Target, an RNA polymerase sigma-70 region 4 domain-containing protein from Bacillota: MKTFSMIREDLKNIRYYYSRQKEMTNSARIVGESTILKTIEAYNAAICQASPKLYELYVCMYVENKTQEAAAEEFGYAREHITRLNKQLLRFLQNHLTA

Starting design, an 86-residue minibinder: SSAFEAGLSPEERKELRQQRMEVGIANYLSNRLKRMKAQGASREKMEAYLDRFLKTPAILVGKENADHAERVAKSGKEVLEEVLAQ

Computed backbone of the complex, before any changes:
Amino acid sequence: MKTFSMIREDLKNIRYYYSRQKEMTNSARIVGESTILKTIEAYNAAICQASPKLYELYVCMYVENKTQEAAAEEFGYAREHITRLNKQLLRFLQNHLTA
Amino acid sequence: SSAFEAGLSPEERKELRQQRMEVGIANYLSNRLKRMKAQGASREKMEAYLDRFLKTPAILVGKENADHAERVAKSGKEVLEEVLAQ
Repeated sequence: MKTFSMIREDLKNIRYYYSRQKEMTNSARIVGESTILKTIEAYNAAICQASPKLYELYVCMYVENKTQEAAAEEFGYAREHITRLNKQLLRFLQNHLTA
Repeated sequence: SSAFEAGLSPEERKELRQQRMEVGIANYLSNRLKRMKAQGASREKMEAYLDRFLKTPAILVGKENADHAERVAKSGKEVLEEVLAQ
């Protein structure tokens, strides 16, 4: 079972991949792409079991690379609520990523 | 699994789970779009939100779930028109 620290690191790498892919629309392939794509595939499989709210949070913060402040504005929530929701996402991922 | 589901074939169980998920998504989208409208979002902004939601289907559906994705998209568009008509 992954720790929150390990999941946070994976999410940072996923976030970085999507930000680089968008900026490299007409450019060379990203080095190590097959490794990060396997990670993304595993996370997407877990997220497919999540509520629509956790799904949308994942997309907003880690696919579209928005800050918690920007997500709060978009959802119409207080920033503290987004912080709590992101922790729920981490707990969800911990329980649905394989051992 | 529930006692109700125990009496269903694997195919019937898959269909039931998909129906429950589709209802949940429709309800979520309805509430989200109502909030956007109440906050003064234009039709165009609400359409863009829905389009973004529907274009990230790789997270929610795989190849074997193409019919599910199509039903979610159709349902989402119906929800949008209902909210705009209010």

The site is mostly helical. The target offers a largely nonpolar surface around Ile47, Pro52 and Tyr55, along with the acidic Glu56, Glu64 and Glu74, and the binder meets it with its second and third helices. Each trial makes one replacement in the parent, the best binder so far. All structures and outcomes here are computed predictions, untested by experiment.

## Arg32 to Leu

Arg32, on helix 2, forms a salt bridge with target Glu56 and a hydrogen bond to the backbone of target Glu74. What happens if it becomes Leu?

The variant ranks far worse, and the parent stays. No reliable binding arrangement emerges, plausibly because leucine can make neither polar interaction.

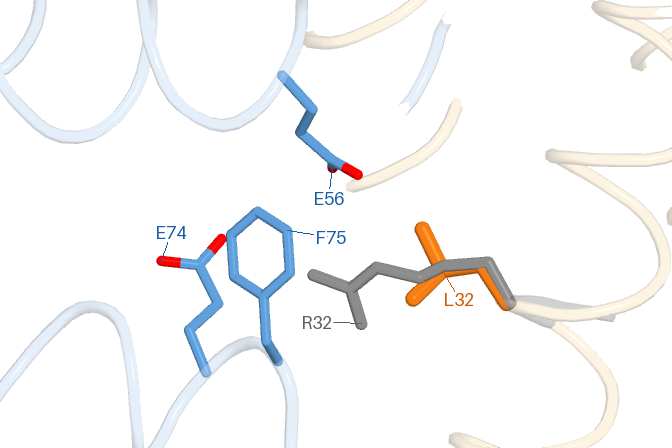
Arg32 (gray) to Leu (orange), overlaid on the parent's pose, with target Glu56, Glu74 and Phe75 in blue. In every panel, a dashed line is a polar contact in that particular model; some don't hold up in repeat predictions, and the text doesn't count them.

## Gly24 to Lys

Gly24, also on helix 2, only grazes target Pro52. How does Lys fare here?

It ranks far better and becomes the parent. Lys24 rests against Pro52, suggesting that its hydrocarbon stem fills empty space. Lysine also favors a helix more than glycine does.

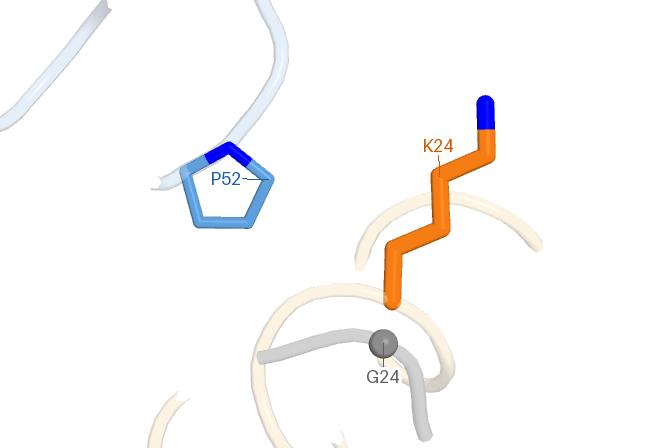
Gly24 to Lys, with target Pro52.

## Met36 to Lys

Farther along helix 2, Met36 has no lasting contact with the target. Does changing it to Lys matter?

The replacement is expected to help and is carried forward. Lys36 forms a salt bridge with target Glu74, and binder Arg32 gains one too. Matching that negative charge is the likely benefit.

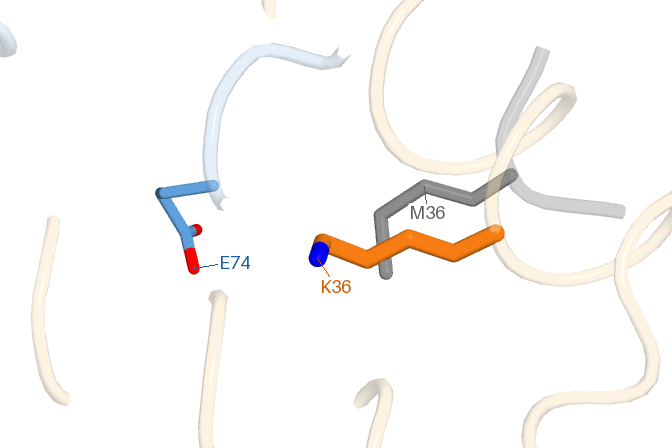
Met36 to Lys, with target Glu74.

## Lys36 to Ser

What if Lys36, now paired with target Glu74, becomes the small, polar Ser?

The design ranks lower. Ser36 makes no persistent contact, and binder Arg32 also loses its bridge to Glu74. Polarity without reach or charge seems insufficient.

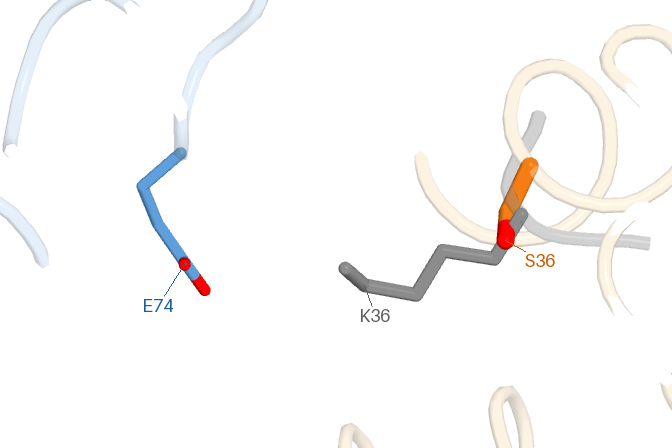
Lys36 to Ser, with target Glu74.

## Leu60 to Thr

On helix 3, Leu60 lies against target Asn44 and Tyr55. What does Thr do in its place?

The ranking hardly moves, and Leu stays. Thr60 has no steady target partner, so the leucine's contacts appear dispensable in this parent.

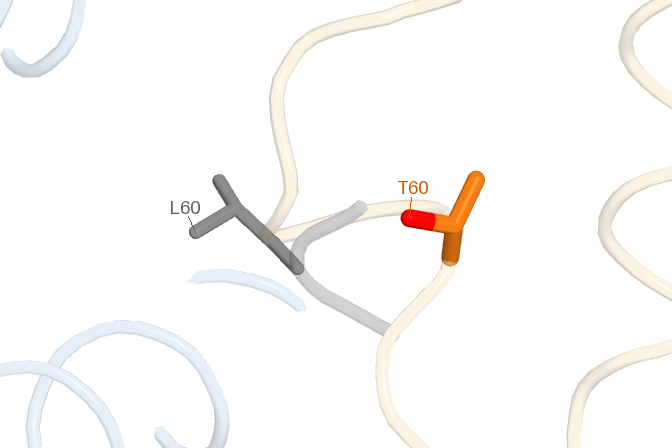
Leu60 to Thr, with the parent overlaid on the new pose and no target residue near enough to draw.

## Arg32 to Ile

Arg32 now bridges target Glu56 and Glu74 while hydrogen bonding to the latter's backbone. How does Ile compare?

It ranks far worse. Ile32 makes no stable contact, and the bridge from binder Lys36 to Glu74 disappears as well. As with leucine, a nonpolar side chain probably leaves these acids poorly matched.

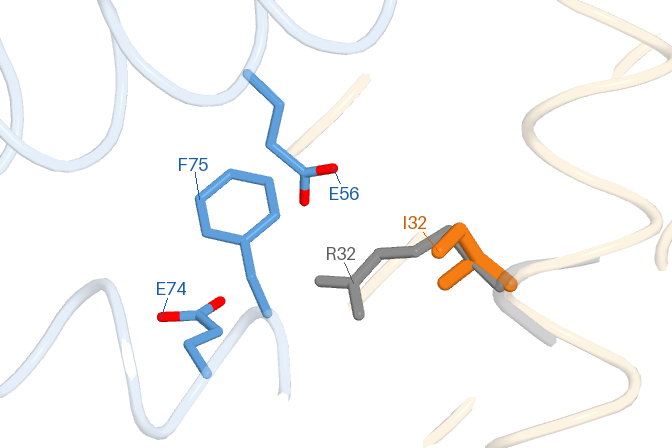
Arg32 to Ile, with target Glu56, Glu74 and Phe75.

## Lys36 to Val

Suppose Lys36, the partner of target Glu74, becomes Val. Which way does the ranking go?

This replacement is expected to hurt. Val36 does not engage the target, and binder Arg32 again loses its Glu74 bridge. With Met, Ser and Val all below Lys, positive charge looks like the useful property.

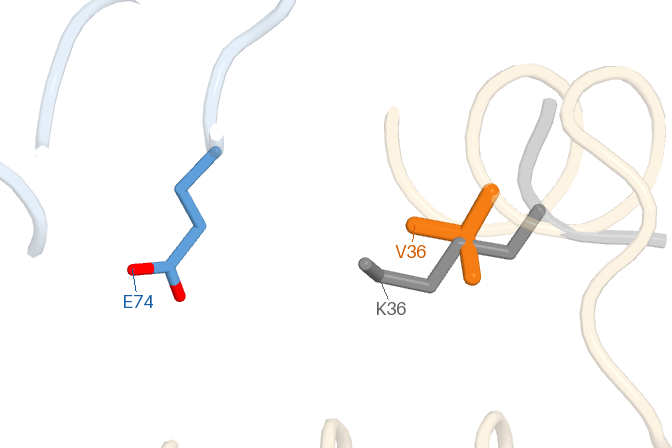
Lys36 to Val, with target Glu74.

## Pro57 to Tyr

Pro57, in helix 3, sits against target Tyr55. What follows from replacing it with Tyr?

The variant ranks higher and becomes the parent. Tyr57 keeps the packing and adds a hydrogen bond from its backbone to Tyr55, although binder Arg52 loses its salt bridge with target Glu56. Proline lacks a backbone NH and strains helices, so its removal may matter as much as the new ring.

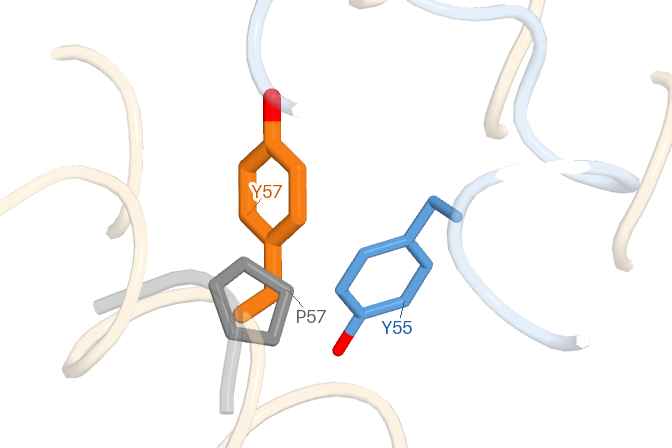
Pro57 to Tyr, with target Tyr55.

## Tyr28 to Val

Tyr28, on helix 2, lies across target Pro52, Lys53 and Glu56 and hydrogen bonds to that glutamate. What happens with Val?

The design ranks far lower. The binder adopts a different pose, in which Val28 merely brushes target Cys48 and Gln49. The tyrosine may therefore help set the binder's position.

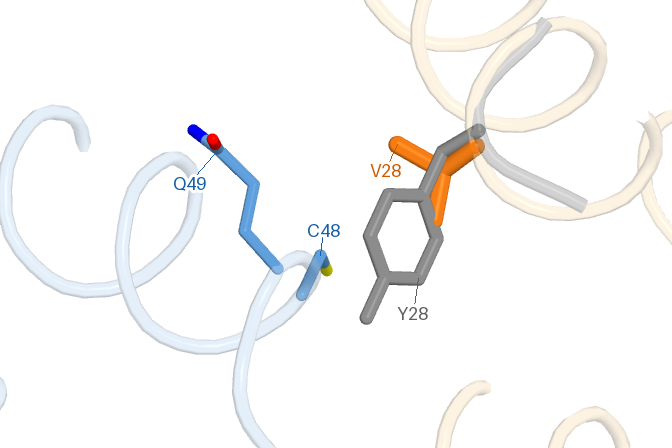
Tyr28 to Val, with the parent overlaid on the new pose, beside target Cys48 and Gln49.

## Leu60 to Gln

In the current parent, Leu60 touches target Asn44, Ile47, Cys48, Tyr55 and Tyr58. How does the polar Gln fare?

It ranks about the same and is not kept. Gln60 stays against Tyr55 and hydrogen bonds to Asn44. Binder Met21 and Arg32 gain packing, while binder Phe53 loses its backbone hydrogen bond to Tyr55, so the changes may cancel.

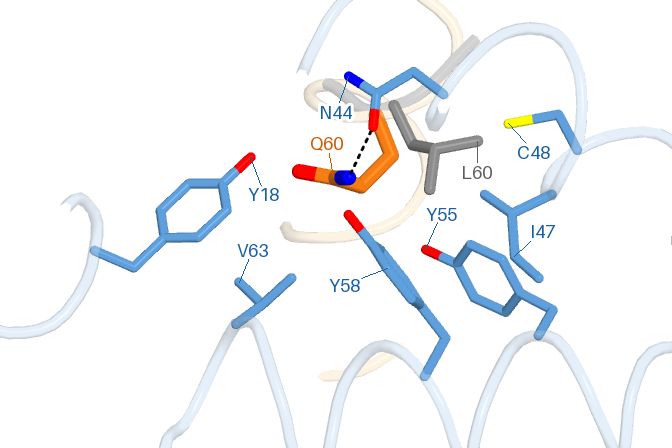
Leu60 to Gln, with target residues including Asn44, Ile47, Cys48, Tyr55 and Tyr58.

## Leu60 to Phe

And if Leu60, on that same target patch, becomes the larger Phe?

The ranking is essentially unchanged, so Leu remains. Phe60 keeps those neighbors and adds target Val59. Binder Tyr57 gains contact with target Cys48, while binder Phe53 loses target Glu56. Extra packing here apparently buys little.

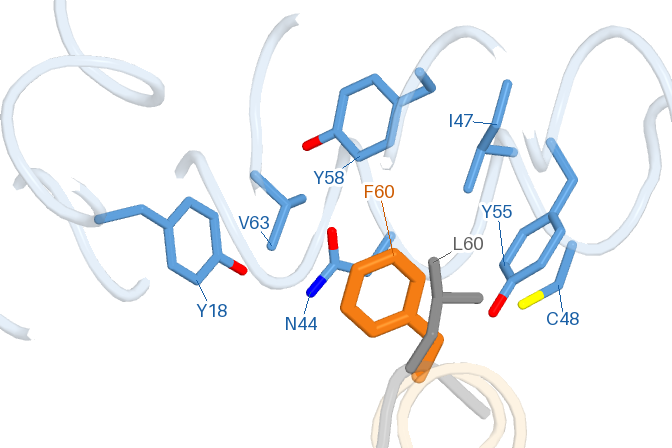
Leu60 to Phe, with target residues including Asn44, Ile47, Cys48, Tyr55 and Tyr58.

## Tyr49 to Trp

Tyr49, on helix 3, leans on target Glu56 and hydrogen bonds to it. What does Trp change?

The variant ranks about level with the parent, which stays. Trp49 hydrogen bonds to target Glu74 instead, and binder Phe53 loses contact with Glu56. One acidic partner may substitute for the other.

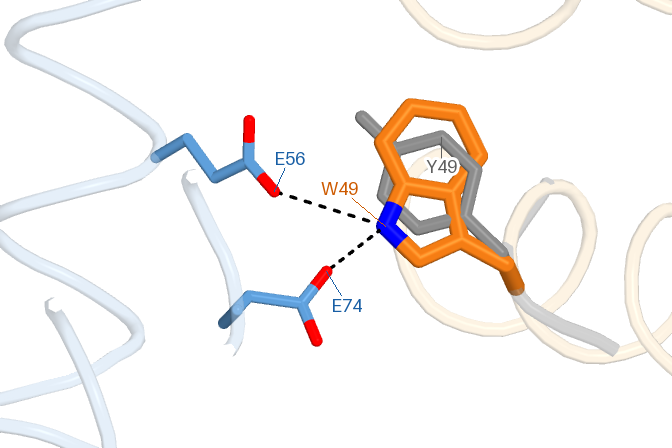
Tyr49 to Trp, with target Glu56 and Glu74.

## Tyr28 to His

Can His stand in for Tyr28 against target Pro52, Lys53 and Glu56?

It ranks worse. His28 retains the packing and the hydrogen bond to Glu56. Elsewhere, binder Arg32 gains contact with target Phe75, but binder Lys36 loses its bridge to target Glu74. That loss, or the smaller ring, could explain the drop.

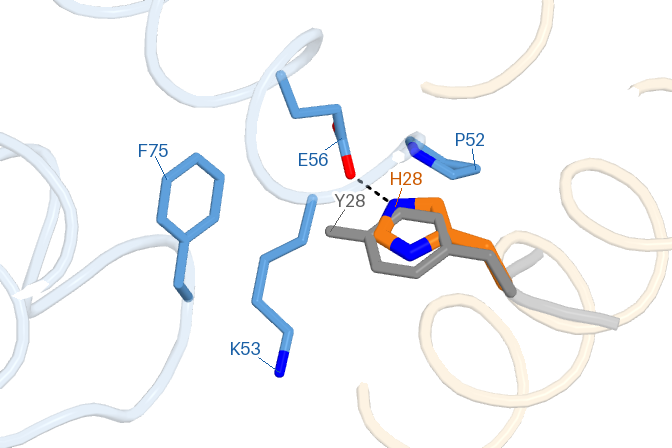
Tyr28 to His, with target Pro52, Lys53, Glu56 and Phe75.

## Lys24 to Met

Lys24 rests on target Pro52. What if it becomes Met, similarly long but uncharged?

The two rank about equally, and Lys stays. Met24 also covers Pro52, though binder Phe53 and Leu60 shed some contacts. The advantage over glycine thus seems not to depend on charge.

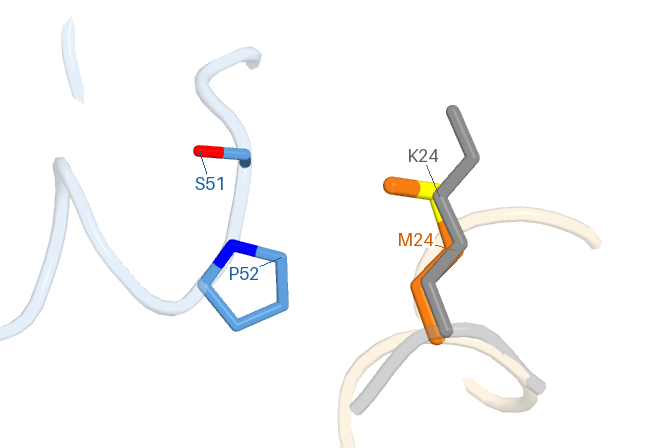
Lys24 to Met, with target Ser51 and Pro52.

## Tyr28 to Arg

Tyr28 touches target Pro52 and Lys53 and hydrogen bonds to the acidic Glu56. How does Arg compare?

It ranks far worse. Arg28 touches the same residues and even forms a salt bridge with Glu56, so the contacts do not explain the result. Perhaps a flexible chain cannot reproduce the fit of a broad, rigid ring.

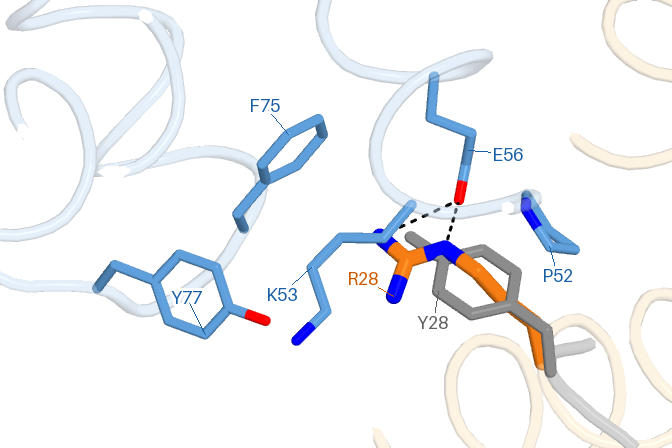
Tyr28 to Arg, with target Pro52, Lys53, Glu56, Phe75 and Tyr77.

## Met21 to Leu

Met21, on helix 2, contacts target Gln49. Does Leu make a difference?

The ranking holds roughly steady, and Met stays. Leu21 only skims target Cys48, Ala50 and Pro52, suggesting that the Gln49 contact contributes little.

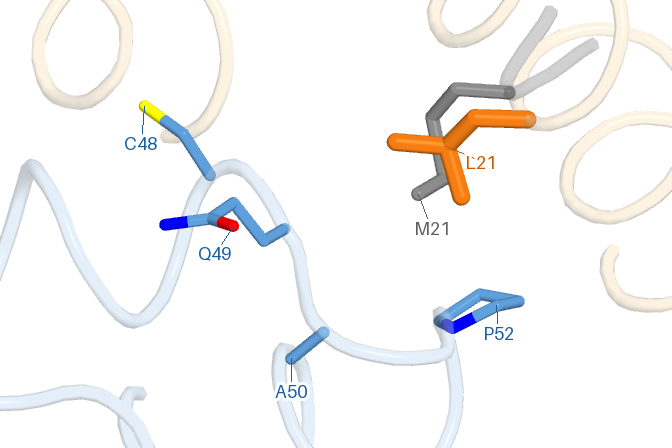
Met21 to Leu, with target Cys48, Gln49, Ala50 and Pro52.

## What the target favors

The best design carries Gly24 to Lys, Met36 to Lys and Pro57 to Tyr. It ranks far better than the start, and its interface is predicted with confidence.

Its sequence: SSAFEAGLSPEERKELRQQRMEVKIANYLSNRLKRKKAQGASREKMEAYLDRFLKTYAILVGKENADHAERVAKSGKEVLEEVLAQ

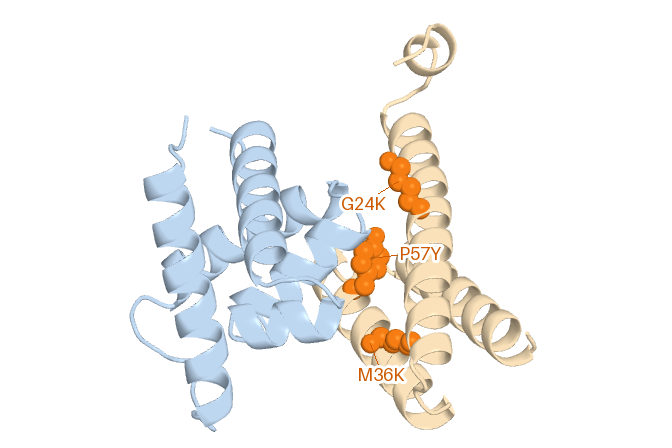
The final complex, with the target pale blue, the binder pale orange and side chains that differ from the start as orange spheres.

The predictions favor a binder anchored by helix 2. Tyr28 spans target Pro52, Lys53 and Glu56, while a long side chain at position 24, Lys or Met, covers Pro52. Arg32 supplies positive charge to target Glu56 and Glu74, and Lys36 joins it at Glu74. On helix 3, Tyr is preferred to Pro at position 57, beside target Tyr55. Binder positions 21, 49 and 60 tolerate the replacements tried.

In the binder, the predictions argue against glycine at 24, nonpolar side chains at 32 and uncharged ones at 36. They also disfavor giving up Tyr28, even for a residue that touches the same neighbors.